The surface this binder covers on small nuclear ribonucleoprotein E, a eukaryotic protein, spans a largely hydrophobic helix face, neighboring strands and a loop carrying an acidic side chain. The binder is a 67-residue minibinder with three helices. All structures and outcomes here are computed rather than measured, so read every effect on binding as a prediction.

Target sequence: MAYLGQGQKVQKVMVQPINLIFRYLQNRSRIQVWLYEQVNMRIEGCIIGFDEYMNLVLDDAEEIHSKTKSRKQLGRIMLKGDNITLLQSVSN

Starting binder: PPGPPLFITPEQVGEGGAEGFLAKLRERYRRDIKAERPGISDADASRLVEARVFAFLERVENIAFNQ

Computed backbone of the complex, before any changes:
Amino acid sequence: MAYLGQGQKVQKVMVQPINLIFRYLQNRSRIQVWLYEQVNMRIEGCIIGFDEYMNLVLDDAEEIHSKTKSRKQLGRIMLKGDNITLLQSVSN
Amino acid sequence: PPGPPLFITPEQVGEGGAEGFLAKLRERYRRDIKAERPGISDADASRLVEARVFAFLERVENIAFNQ
């Protein structure tokens, strides 16, 4: 096993996560996003773009309060990549 | 080495996916590095390009993905 931090071998090790986000983008999947130090709510929306810093643009975005499960419509938003901790597909 | 961020849309993904994006990212980084350091060797430029690609991939890996 040769994980050396070199481009070719690093790419092979990391391809799964990047392939998953590209699949989400290709399918315009609706995803839920957990944010750093934010346990009371999540953001959900259809991914329509991202950049090399993992800033995400979500369409039809909603803020979901964790306990009440209430939803607040946010429209189109951008989430800063530094705040994102987890992405999860809402549907297949 | 700052160009504008390379933004990926659904249309661009359909043409080459992750490998296509990474190829564009490498070419952009190489152009930026050679513009900043015109005398840099190809080997040194390649090392800097791969370091920047690694930083991007590490950023992606630091985000958890659940299905």

Each trial swaps binder residues in the baseline, the best design so far.

## Trial 1

Q: Binder loop residue F7 rests against target G49, F50, D51 and V57. What does F7->L do?

A: Predicted affinity is essentially unchanged, and F7 stays. Leucine reaches only G49 and F50, which appears sufficient in this design.

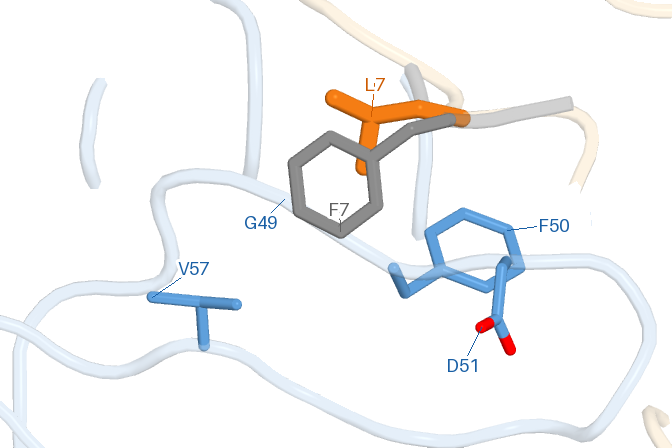
F7->L is shown with the old side chain in gray, the new one in orange and target G49, F50, D51 and V57 in blue. These views use one predicted model apiece and draw its polar contacts as dashes; only those that persist from model to model count as bonds in the text.

## Trial 2

Q: F21, in binder helix 2, contacts target F22. How does F21->Y fare?

A: The predicted gain is large, and Y21 enters the baseline. The ring still meets F22, while the added hydroxyl hydrogen-bonds to the backbone of target E52, probably anchoring the binder to helix and loop at once.

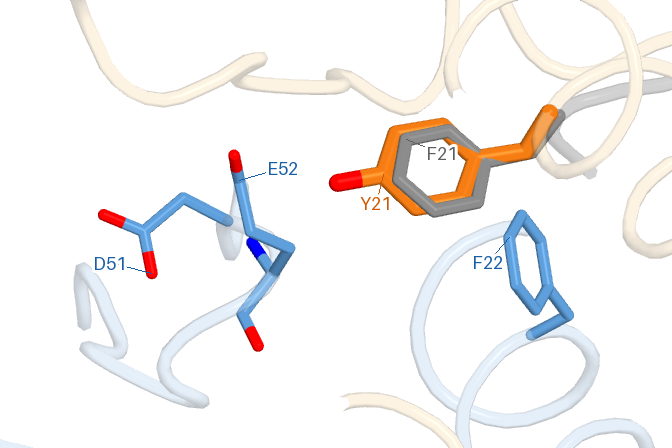
F21->Y is shown with target F22, D51 and E52.

## Trial 3

Q: With Y21 in place, binder F7 still lies against target G49, F50, D51 and V57. What does F7->L do here?

A: It is predicted to destabilize the complex greatly. Leucine retains only F50, and binder E11 loses its salt bridge to target R28. The broad ring may help seat this stretch of the binder, though trial 1 shows that its value depends on the surrounding design.

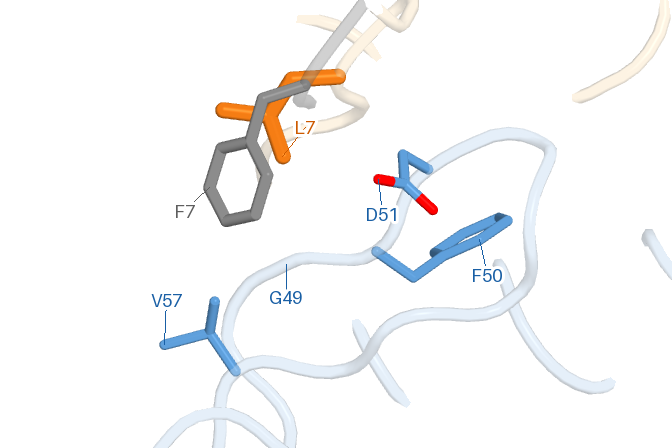
F7->L is shown with target G49, F50, D51 and V57.

## Trial 4

Q: In the baseline, neither binder R28 in helix 2 nor N62 in helix 3 holds a consistent target contact. What follows from R28->K + N62->Q?

A: Predicted affinity increases, and both swaps are carried forward. K28 lies against target E52 and forms a salt bridge with it, while Q62 grazes target T85. The charge pairing is a plausible contributor, but neither swap is tested alone.

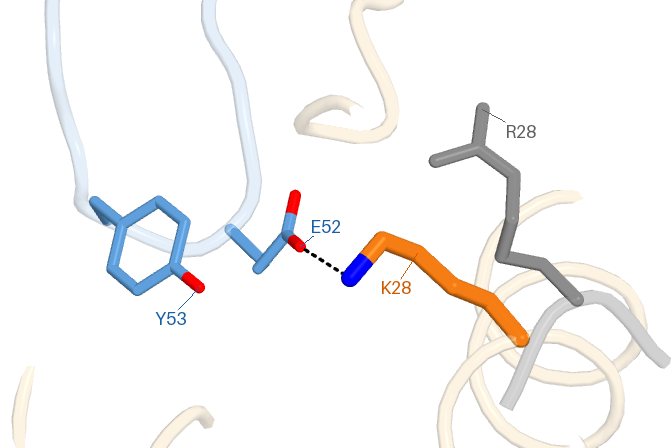
R28->K is shown with target E52 and Y53.

## Trial 5

Q: F56, in binder helix 3, touches target I18 and E52. What is the effect of F56->D?

A: The predicted effect is negative. Aspartate gives up I18 and places a negative charge beside E52, and binder Y21 loses its hydrogen bond. Reduced hydrophobic contact and charge repulsion may both contribute.

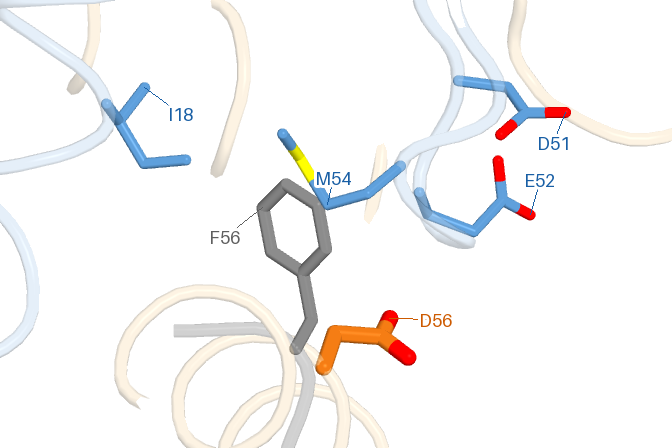
F56->D is shown with target I18, D51, E52 and M54.

## Trial 6

Q: V13, in binder helix 1, sits against target F22, L25 and Q26. How does V13->A compare?

A: It is predicted to stabilize the complex, and A13 joins the baseline. Alanine touches the same residues, so the contacts do not explain the gain. Its smaller size or greater preference for helices may help.

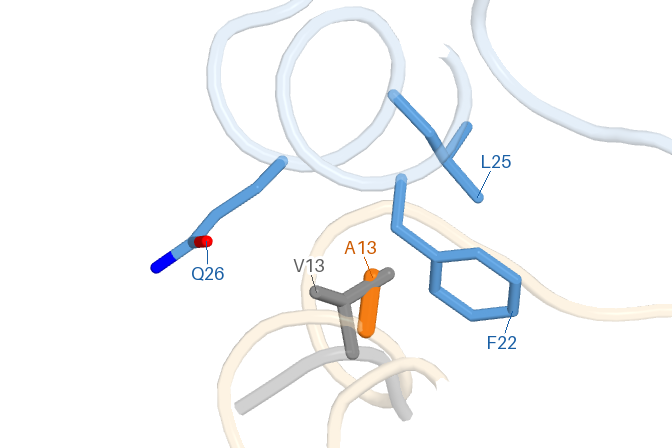
V13->A is shown with target F22, L25 and Q26.

## Trial 7

Q: Binder L25, in helix 2, leans on target E52. What happens with L25->H?

A: Predicted affinity decreases sharply. Histidine still touches E52, but binder K28 no longer lies closely against that glutamate. A rigid, polar ring may fit this shared site less well than leucine.

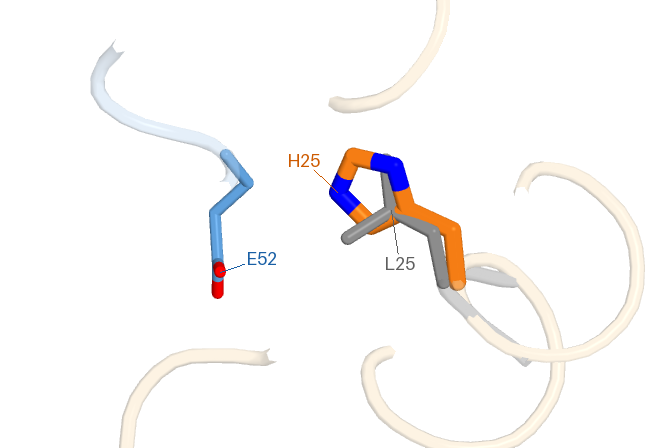
L25->H is shown with target E52.

## Trial 8

Q: Q67, the binder's C-terminal residue, only brushes target Q88. What does Q67->N do?

A: The predicted effect is neutral, and Q67 stays. Asparagine makes the same glancing contact, suggesting that the length of this amide matters little.

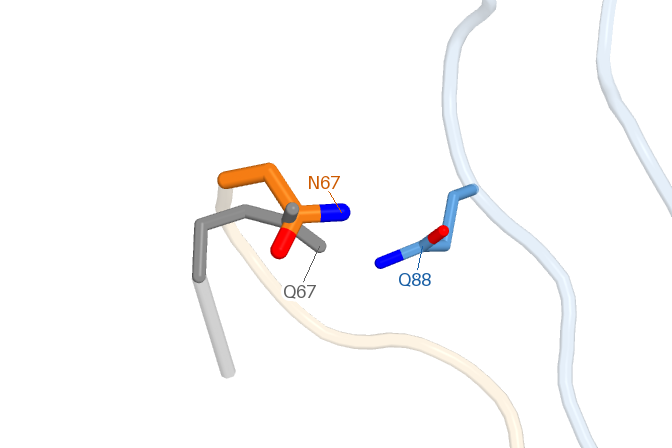
Q67->N is shown with target Q88.

## Trial 9

Q: Binder loop residue T9 grazes target L25 and I48, and P10 in helix 1 rests on target L25, R28 and I48. How does T9->I + P10->M fare?

A: The predicted loss is large. I9 adds only a faint contact with target G49. M10 keeps proline's partners and gains a backbone hydrogen bond to I48, but the salt bridge from binder E11 to target R28 disappears. Threonine and proline both suit the start of a helix, so either swap might unsettle it.

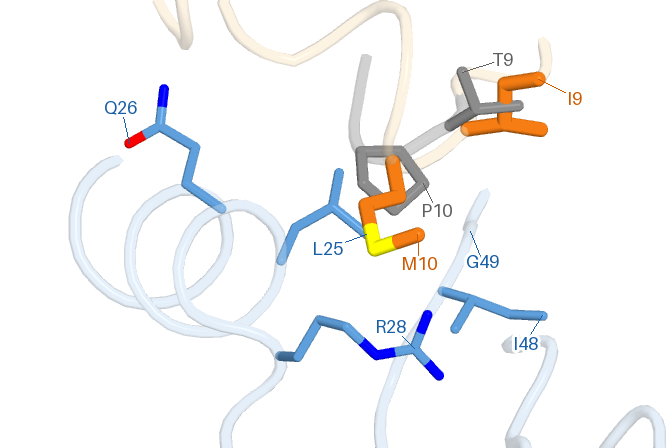
T9->I + P10->M is shown with target L25, Q26, R28, I48 and G49.

## Trial 10

Q: Binder loop residue I8 nestles among target F22, L25 and F50, with a backbone hydrogen bond to F50, while terminal Q67 skims target Q88. What comes of I8->L + Q67->N?

A: This variant is expected to be a weaker binder. L8 keeps the same contacts and N67 sits more firmly on Q88, so the contacts offer no clear cause. Since Q67->N alone is neutral, suspicion falls on leucine's different branching.

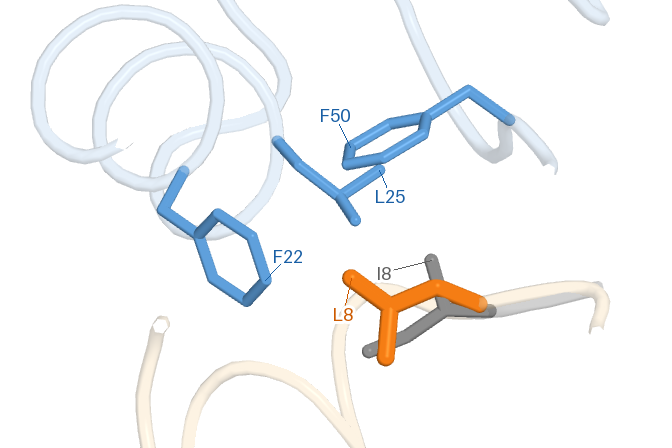
I8->L is shown with target F22, L25 and F50.

## Trial 11

Q: T9, just before binder helix 1, lightly touches target L25 and I48. What is the effect of T9->V?

A: Predicted affinity holds about level, and T9 stays. Valine makes the same light contacts, so the hydroxyl seems dispensable. This hints that P10->M causes the loss in trial 9, although I9 is not tested alone.

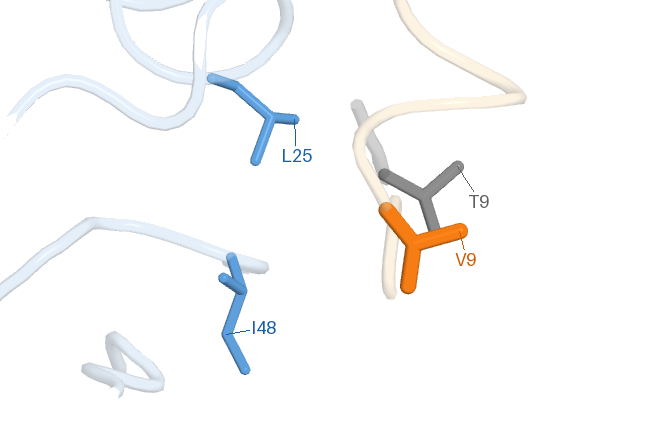
T9->V is shown with target L25 and I48.

## Trial 12

Q: In binder helix 3, L57 contacts target M14 and I18, and E61 contacts target P17. What happens with L57->R + E61->K?

A: Neither a gain nor a loss is predicted, and the baseline stands. R57 only grazes I18, while K61 still meets P17. This edge of the interface may be tolerant, or the swaps may offset each other.

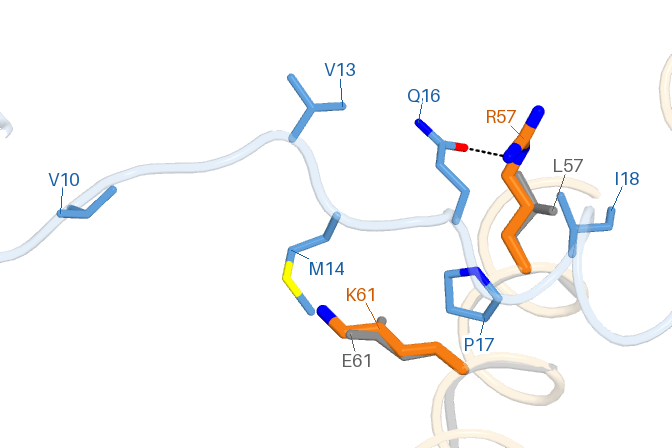
L57->R + E61->K is shown with target residues including M14, P17 and I18.

## Trial 13

Q: Y21, in binder helix 2, touches target F22 and hydrogen-bonds to the backbone of target E52. How does Y21->T compare?

A: The predicted effect is strongly negative. Threonine keeps the F22 contact but loses the hydrogen bond, probably because its hydroxyl sits on too short a side chain.

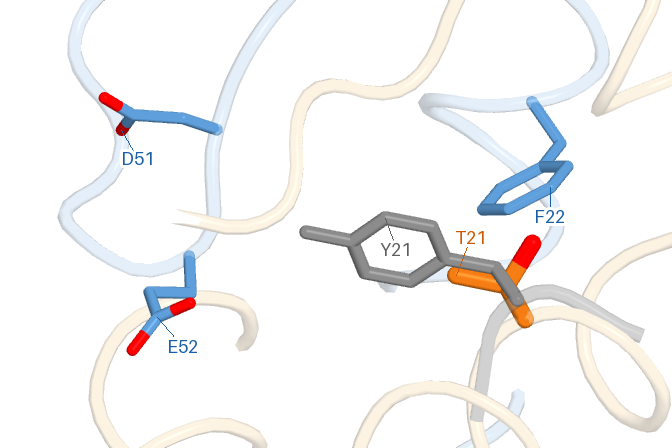
Y21->T is shown with target F22, D51 and E52.

## Trial 14

Q: In the current baseline, binder loop residue F7 covers target G49, F50 and V57. What does F7->K do?

A: Predicted affinity decreases steeply. Lysine leaves those partners and touches target D51 instead. Being near an acidic residue apparently cannot make up for uncovering the nonpolar patch.

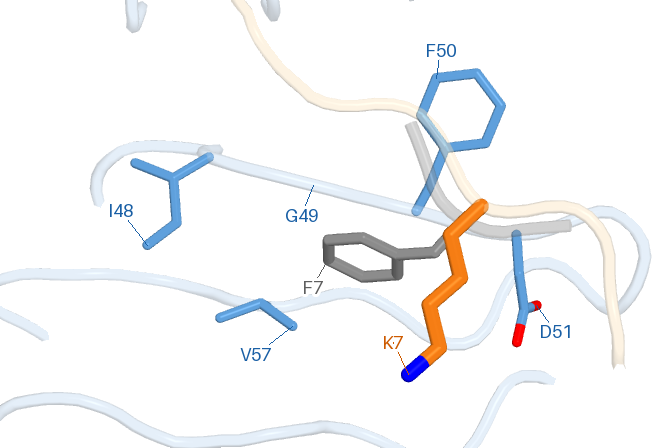
F7->K is shown with target I48, G49, F50, D51 and V57.

## Trial 15

Q: Binder loop residue I8 contacts target F22, L25 and F50. What follows from I8->V?

A: Little change in affinity is predicted, and I8 stays. Valine preserves those contacts and the backbone hydrogen bond to F50. Like isoleucine and unlike leucine, it branches at the beta carbon, which may favor an extended backbone beside the target strand.

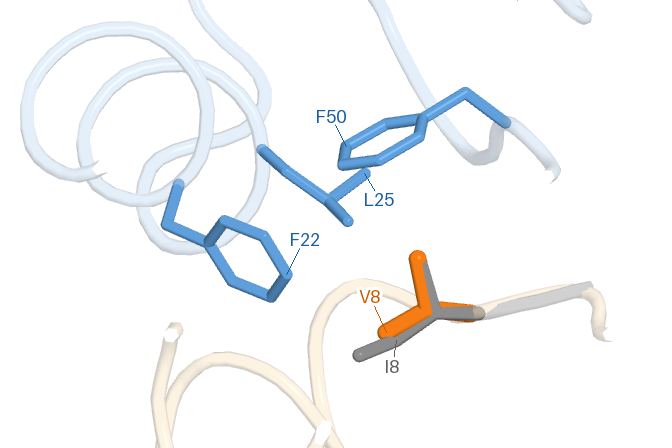
I8->V is shown with target F22, L25 and F50.

## Trial 16

Q: From helix 2, binder Y21 links target F22 with the backbone of target E52. How does Y21->M fare?

A: The variant is expected to be a much weaker binder. Methionine reaches target F22 and F50 but cannot donate the hydrogen bond. Together, the variants at this position suggest that it needs a hydroxyl held at the far end of a ring.

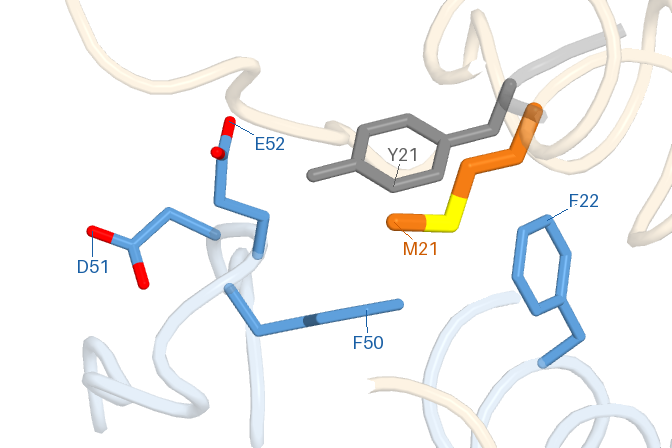
Y21->M is shown with target F22, F50, D51 and E52.

## Trial 17

Q: F56, in binder helix 3, meets target I18 and E52, and terminal Q67 brushes target Q88. What comes of F56->Y + Q67->M?

A: The pair is predicted to destabilize the complex severely. Y56 adds target M54, and M67 settles against target L20, I21, Y24 and L87, but binder I63 loses contact with target I84 and T85. The new contacts may come at the cost of shifting the end of helix 3, and neither swap can be singled out.

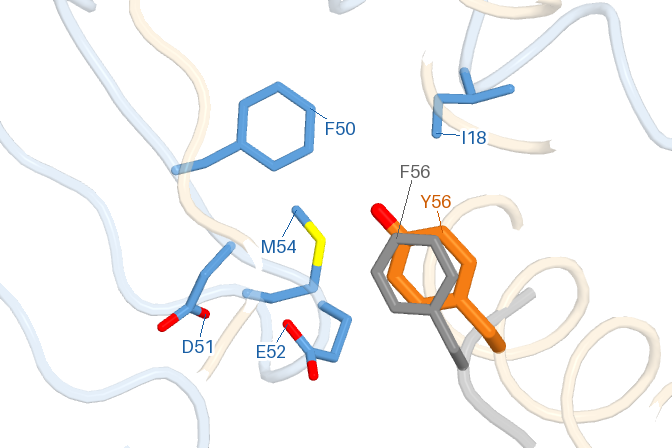
F56->Y is shown with target I18, F50, D51, E52 and M54.

## The best design

The best design carries F21->Y + R28->K + N62->Q + V13->A. It is expected to be a much stronger binder than the start, and its interface is modeled with confidence.

Final binder: PPGPPLFITPEQAGEGGAEGYLAKLREKYRRDIKAERPGISDADASRLVEARVFAFLERVEQIAFNQ

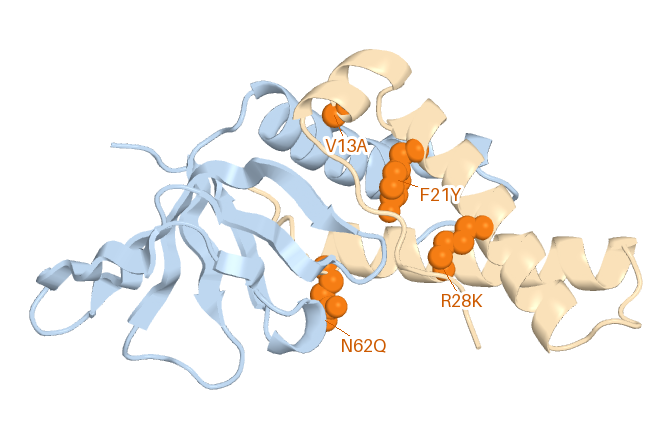
The whole final complex is shown with the target in pale blue, the binder in pale orange and the side chains that differ from the start as orange spheres.

## What this target wants

Around target E52, the predictions favor tyrosine at binder position 21, which reaches the loop backbone while touching target F22. They also favor leucine at binder position 25 and phenylalanine at 56. Binder K28 supplies a salt bridge to E52, though its predicted benefit is seen only together with Q62.

Along the target strand around F50, the predictions favor phenylalanine at binder position 7 and a beta-branched hydrophobic residue, isoleucine or valine, at 8. Against the target helix, they prefer alanine to valine at binder position 13 and support keeping binder P10 and E11, whose salt bridge to target R28 vanishes in several large predicted losses.

The predictions argue against leucine or lysine at binder position 7 once Y21 is present, replacing Y21, histidine at 25, aspartate at 56 and probably leucine at 8. They also disfavor T9->I + P10->M and F56->Y + Q67->M, both of which make new contacts while disrupting existing ones.